Student: The target is bacterial gluconokinase: MQAAVVIMGVSGSGKTTVGEALATRLGWVFLDADDFHTPAAKAKMAAGEGLTDADRAPWLARLREALQTQPGGVVLACSALRAAYRDALRAPGVHFAYLRVPRAVLEDRLQHRTHYAGVSLLPSQLDTLEEPAGEADTVTLDVQRSDAPDQLAGRIAGAFALS

The starting minibinder is: MEEAVRKYAEEFVEEAAEEARRPNAINGELAAKVFIEFERRLGVKLSEEDEDRLMTKAILMLAANPGWSAEEKARRVIRILGEHYDRKQ

Folding the sequences together gives this model.
């Protein structure tokens, strides 16, 4: 079974930068879950519409397939905010790293982004978030403002004994 | 269909590459722009199943080749679409 790490968290938590750093560290492919939306789904989200569970099911299935078919290991950036979403991705060899970032830090990071994708969505993402406490395949990293992506990537690799 | 892609390839590539050079551009945005422009210029429409399958193929290819320029990434996505339509001929 190929190893995979899903980097999860709300927008602004650093999933992409930490995930890219981890993929580089391990020599693994980096995937971003948002890339797997169809053009129609991307347009719907850009218009401010949320995706339904019916919209997400085939998207999660594609992500699970991608996690299992890469010739080497894979790092996936995916918010994965609900336990049901994590269950859809879960398989032997798949690990989850939750980037838990204080709200004040998230707000600071998001205030300089586009308004339609940044701070305005944070409350709904925090309301949706089901923290993965007690999930055996998951590690929680409490992220501070000064933590560098490479440092966090090293902690994730160590937590799952990845090399 | 491949002939049409070849005829307009540099125009497609430049338009798609311009989007890929934007701040915060990601592979999914580049691929989506190429799909939209391809369909618009050639007057075709992918089924939902084909769009899903071909987008997934494009994203995995781009992720495996992070060192490609924006122009090379756009060309490769255009080739995926062209090959699909050539098989339907």
């Amino acid at each position: 079974m190929q190893a995979a790490v899903v980097i999860m968290g709300v927008s602004g938590s650093g999933k992409t930068t930490v995930g890219e750093a981890l993929a580089t560290r391990l020599g693994w492919v980096f995937l971003d879950a948002d890339d797997f939306h169809t053009p129609a789904a991307k347009a719907k989200m850009a218009a401010g519409e949320g995706l339904t569970d019916a919209d997400r099911a085939p998207w999660l299935a594609r992500l699970r397939e991608a996690l299992q078919t890469q010739p080497g290991g894979v790092v996936l950036a995916c918010s994965a905010l609900r336990a049901a979403y994590r269950d859809a991705l879960r398989a032997p060899g798949v690990h989850f790293a939750y980037l838990r970032v204080p709200r004040a830090v998230l707000e600071d990071r998001l205030q300089h982004r586009t308004h339609y994708a940044g701070v305005s969505l944070l409350p709904s993402q925090l309301d949706t978030l089901e923290e993965p406490a007690g999930e055996a395949d998951t590690v929680t990293l409490d992220v501070q403002r000064s933590d560098a992506p490479d440092q966090l990537a090293g902690r994730i690799a160590g937590a799952f004994a990845l090399s | 269909m491949e002939e049409a892609v070849r005829k307009y390839a540099e125009e497609f590539v430049e338009e798609a590459a311009e989007e890929a050079r934007r701040p915060n551009a990601i592979n999914g945005e580049l691929a989506a722009k190429v799909f939209i422009e391809f369909e618009r210029r050639l007057g075709v429409k992918l089924s939902e199943e084909d769009e899903d399958r071909l987008m997934t193929k494009a994203i995995l290819m781009l992720a495996a080749n992070p060192g490609w320029s924006a122009e090379e990434k756009a060309r490769r996505v255009i080739r995926i679409l062209g090959e699909h339509y050539d098989r339907k001929q």

Tutor: All the structures and binding effects here come from computation, with none measured in an experiment.

Student: What does D52->Y do to the binder?

Tutor: D52, in the binder's third helix, rests against target R62 and forms a salt bridge with it. The variant is predicted to bind worse, so the start remains the working design. The tyrosine variant cannot be placed reliably, leaving its contacts unknown. The large ring may simply be hard to fit here.

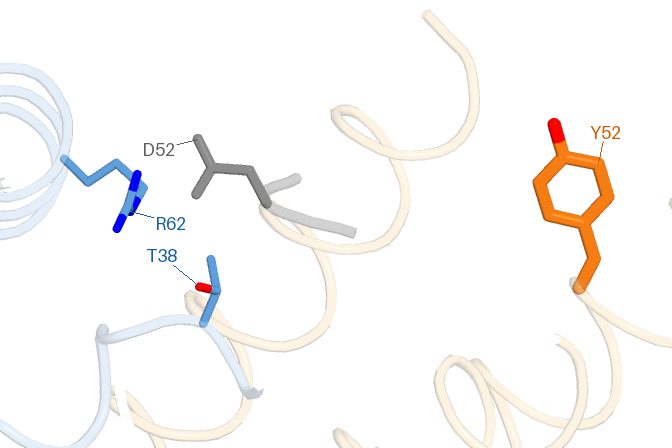
D52->Y laid onto the earlier design's pose, with the old side chain gray, the new one orange, and target T38 and R62 blue. Here and below, any dashes link polar atoms that lie close in one sampled model; the discussion ignores those that don't recur across predictions.

Student: What about A64->R?

Tutor: A64, further along that helix, has no consistent contact with the target. Computed binding goes up, and this becomes the working design. The arginine hydrogen-bonds to target Q70, probably helping because it reaches a polar loop that alanine cannot. Binder T56 also gains a hydrogen bond to target R62, while binder M55 loses its packing against target P39.

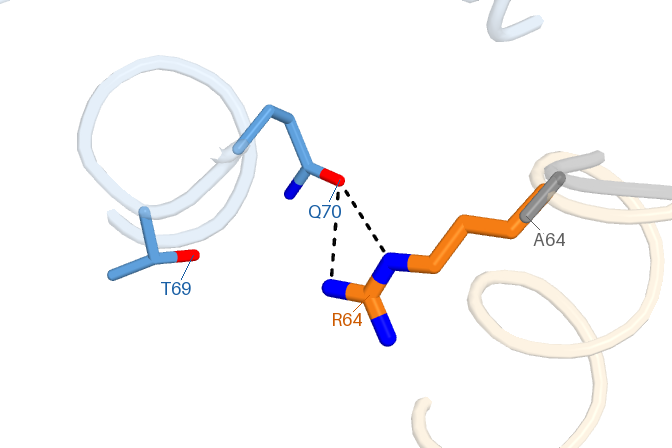
A64->R with target T69 and Q70.

Student: And I26->S?

Tutor: I26 lies in a binder loop, without a stable partner on the target. Predicted affinity is about the same, so isoleucine stays. Serine hydrogen-bonds to target D35, but losses elsewhere may offset that: binder A32 and E51 lose their packing against target K42 and T38, respectively, and binder T56 loses its hydrogen bond to target R62.

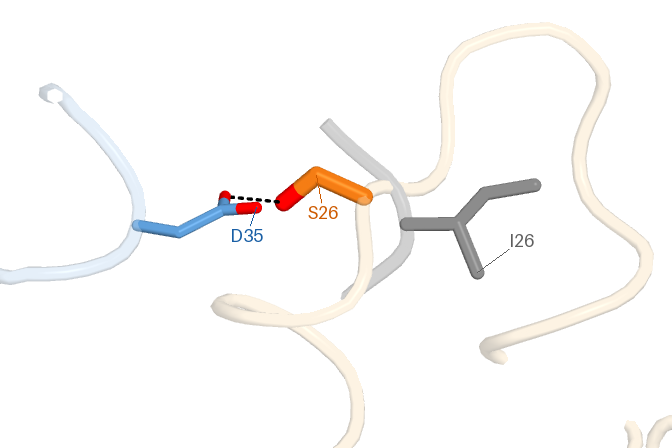
I26->S beside target D35.

Student: How does D52->G fare?

Tutor: This removes the aspartate that pairs with target R62. The variant outperforms the working design in silico by a wide margin and replaces it. Glycine only grazes target T38 and R62, so the salt bridge is evidently dispensable. Taken with the tyrosine result, this suggests that space matters more than charge here, perhaps letting the helix settle against the target.

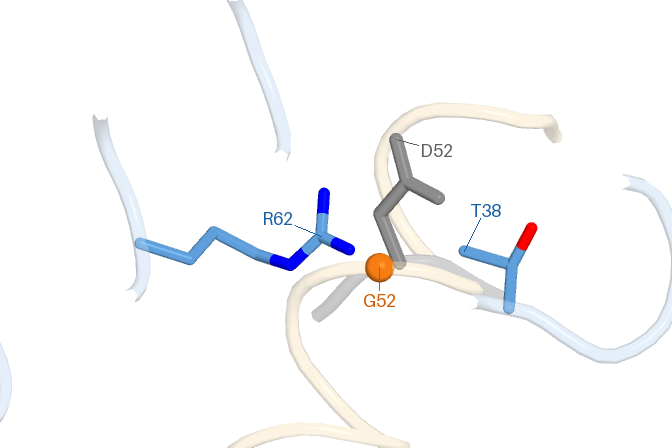
D52->G with target T38 and R62.

Student: What happens with G28->Q?

Tutor: G28, in the binder's second helix, hydrogen-bonds through its backbone to target D35. Computed binding goes down, and glycine stays. Glutamine lies against target D35 and K42 and hydrogen-bonds to the backbone of target H37. Binder M55 and L60 gain packing too, but binder A32 loses target K42 and binder F35 loses target P39. The added side chain may disturb how the second helix sits.

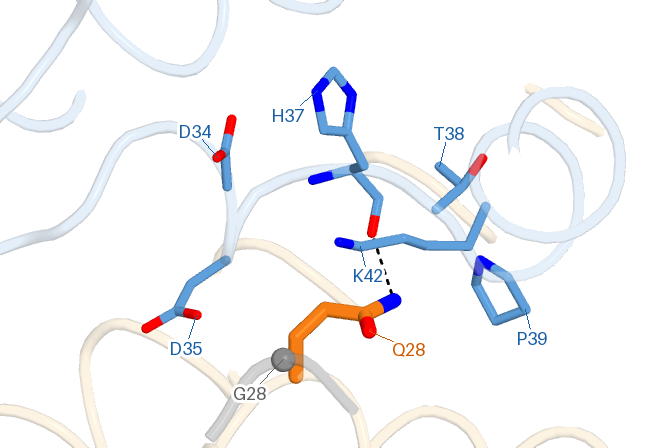
G28->Q among target D34, D35, H37, T38, P39 and K42.

Student: And G28->L, at the same position?

Tutor: The starting point is again glycine, with its backbone bond to target D35. Predicted affinity is far lower, and the mutation is dropped. No trustworthy binding arrangement emerges, so the reason is a guess: a branched, nonpolar side chain may crowd target D35 and K42 while offering their charges no partner.

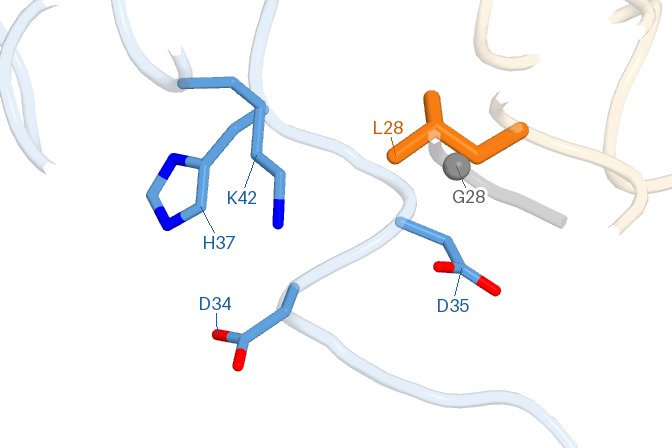
G28->L with target D34, D35, H37 and K42.

Student: What does G52->A do?

Tutor: Binder G52 only brushes target T38 and R62. The mutation is predicted to be harmless but brings no clear gain, so glycine remains. Alanine rests against target R62, and binder M55 regains its packing with target P39. There seems to be room for a methyl group, which fits a preference for small residues.

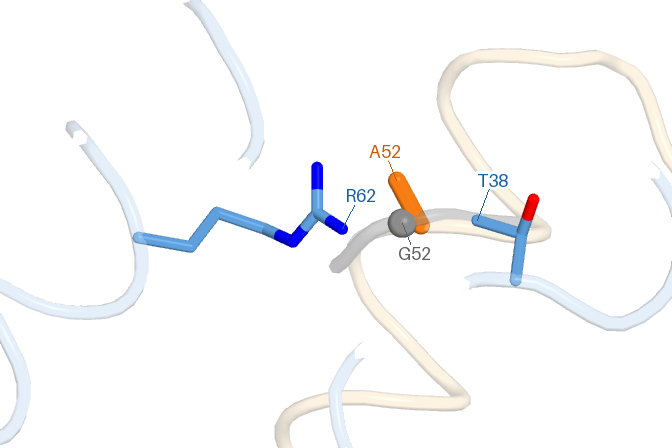
G52->A near target T38 and R62.

Student: How about its neighbor, with E51->H?

Tutor: Binder E51 sits against target T38 and P39. Computed binding hardly moves, and glutamate is kept. Histidine holds on to P39, while binder E48 takes over at T38 with packing and a hydrogen bond. Binder L60 gains target A66, but binder A32 and F35 lose their packing around target P39. These shifts may roughly cancel.

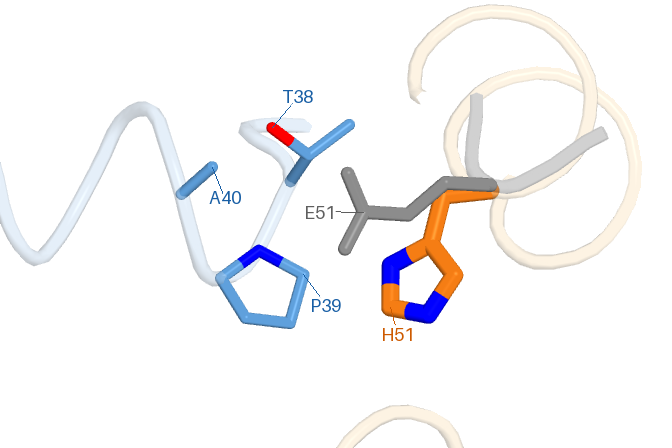
E51->H with target T38, P39 and A40.

Student: What comes of E2->S + I26->S?

Tutor: Both sit in binder loops. E2 has no steady contact with the target, and I26 now just skims target D35. The pair is predicted to bind better, so both enter the working design. S2 still has no partner and S26 only skims D35, so the contacts don't explain the gain. I26->S alone makes little difference in an earlier working design, but neither mutation is isolated in this one, and neither can take the credit.

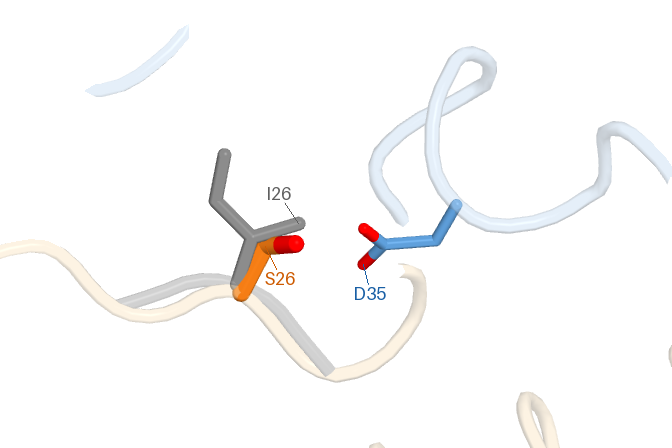
The I26->S mutation of the pair, beside target D35.

Student: What about L60->Q?

Tutor: L60, in the binder's third helix, makes hydrophobic contact with target L31 and F36. Predicted affinity is essentially unchanged, and leucine stays. Glutamine gives up L31, lies against target F36, A66 and Q70, and hydrogen-bonds to target T69 and Q70. Binder R64 trades its own bond to Q70 for packing against that residue and target P71, while binder S26 gains a hydrogen bond to target D35. The new interactions seem only to make up for those lost.

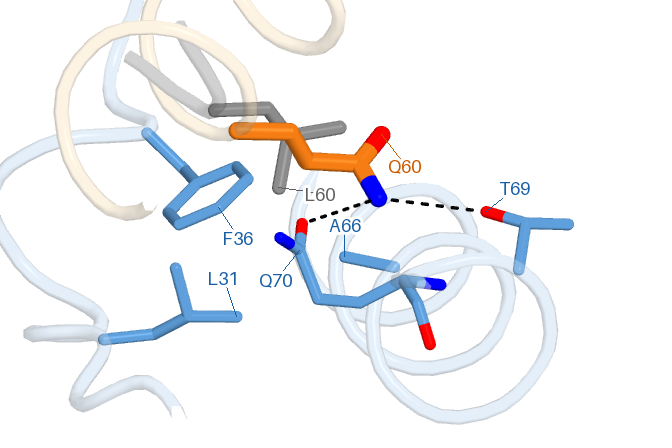
L60->Q among target L31, F36, A66, T69 and Q70.

Student: And M55->W?

Tutor: M55, also in the third helix, lightly touches the target from D35 through P39, and at K42. This variant underperforms in silico and is set aside. Tryptophan presses against target F36 through P39 and hydrogen-bonds to the backbone of target D35 and H37. However, binder A32 loses target P39 and K42, and binder F35 also loses P39. The bulky ring probably makes its contacts at the second helix's expense.

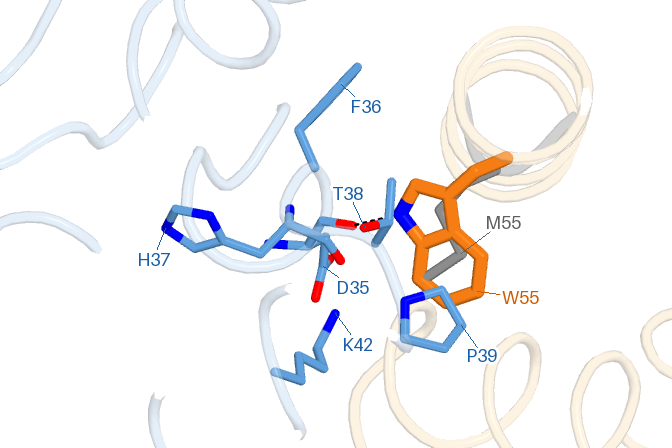
M55->W with target D35 through P39, and K42.

Student: How does G28->S compare with the working design?

Tutor: Binder G28 still makes its backbone hydrogen bond to target D35. Serine is predicted to be harmful, so it is not carried forward. It sits against D35 and hydrogen-bonds to both that residue and target K42. Binder G52 and L60 gain contacts as well, but binder A32 loses K42. With glutamine and leucine also unfavorable, the likely lesson is that this close approach suits a residue with no side chain.

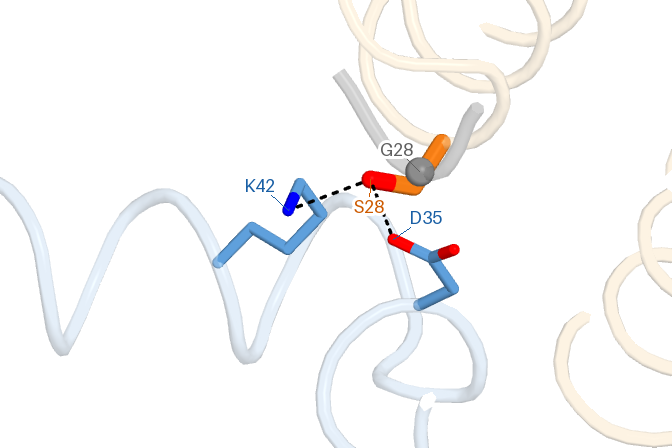
G28->S beside target D35 and K42.

Student: What about G28->R + A32->M?

Tutor: Binder G28 bonds to target D35, and A32, a helical turn away, nestles against target P39 and K42. Computed binding goes down sharply, and neither mutation is kept. Arginine forms a salt bridge with D35 but also brings its positive charge close to K42. Methionine retains alanine's partners, while binder F35 loses P39. Crowding and charge repulsion are plausible causes, though the blame cannot be divided between the mutations.

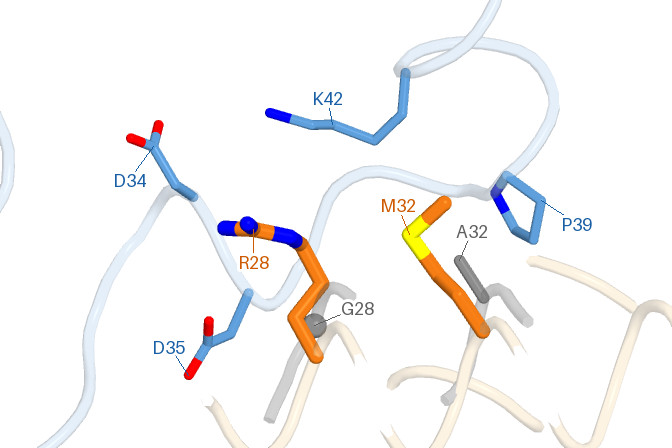
G28->R + A32->M with target D34, D35, P39 and K42.

Student: What does F12->I do?

Tutor: F12 is in the binder's first helix and has no lasting contact with the target. Predicted affinity is higher, making this the working design. Isoleucine has no target partner either, although binder L60 now also lies against target Q70. A shift in the binder's internal packing is possible, but the contacts offer no direct explanation.

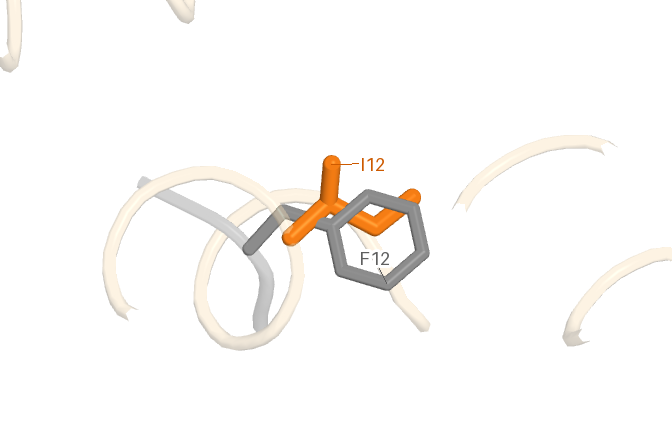
F12->I, with no target residue close enough to be drawn.

Student: And P23->N + M55->F?

Tutor: P23, in a binder loop, has no regular target contact, and M55 makes only glancing contact around target D35 through K42. The variant performs about as well in silico as the working design, which stays as it is. N23 finds no partner, while F55 lies against target F36, H37, T38 and P39. That added packing brings the pair no clear benefit, though each mutation's separate effect is unknown.

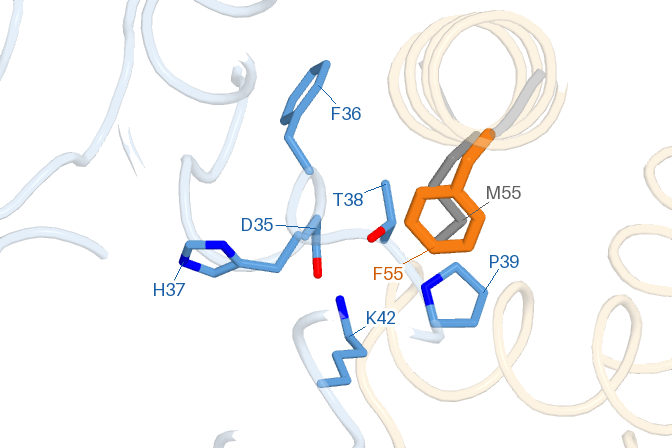
The M55->F mutation of the pair, with target D35 through P39, and K42.

Student: Which design ranks highest overall?

Tutor: The one carrying E2->S + F12->I + I26->S + D52->G + A64->R. It is predicted to bind far better than the start, and its interface is modelled with confidence.

Its sequence is: MSEAVRKYAEEIVEEAAEEARRPNASNGELAAKVFIEFERRLGVKLSEEDEGRLMTKAILMLARNPGWSAEEKARRVIRILGEHYDRKQ

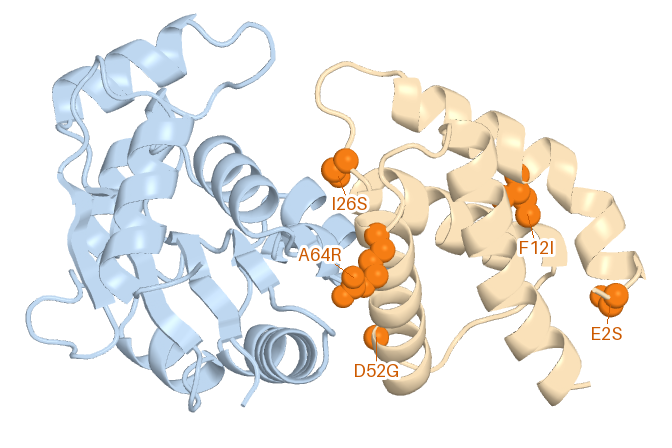
The whole final complex, with the target pale blue, the binder pale orange, and side chains that differ from the start as orange spheres.

Student: So what does this target want from a binder?

Tutor: The predictions favor a close fit around target D35, F36 and P39. Target D35 takes hydrogen bonds from binder S26 and the backbone of G28, while nearby binder N24 meets target H115. Binder A32, F35 and E51 cover target P39, with histidine tolerated at 51. Binder T56, I59 and L60 give target F36 a largely nonpolar surface, although glutamine can serve at 60.

Facing target R62, which hydrogen-bonds to binder T56, they favor glycine or alanine at binder position 52, even at the cost of a salt bridge. At 64 they favor arginine, whose long side chain reaches target V29, Q70 and the backbone of P71. Away from the interface, isoleucine is preferred to phenylalanine at 12.

They argue against tyrosine at binder position 52, tryptophan at 55, and every tested replacement of G28. Extra contacts from one side chain are a poor guide to predicted affinity when its neighbors lose theirs.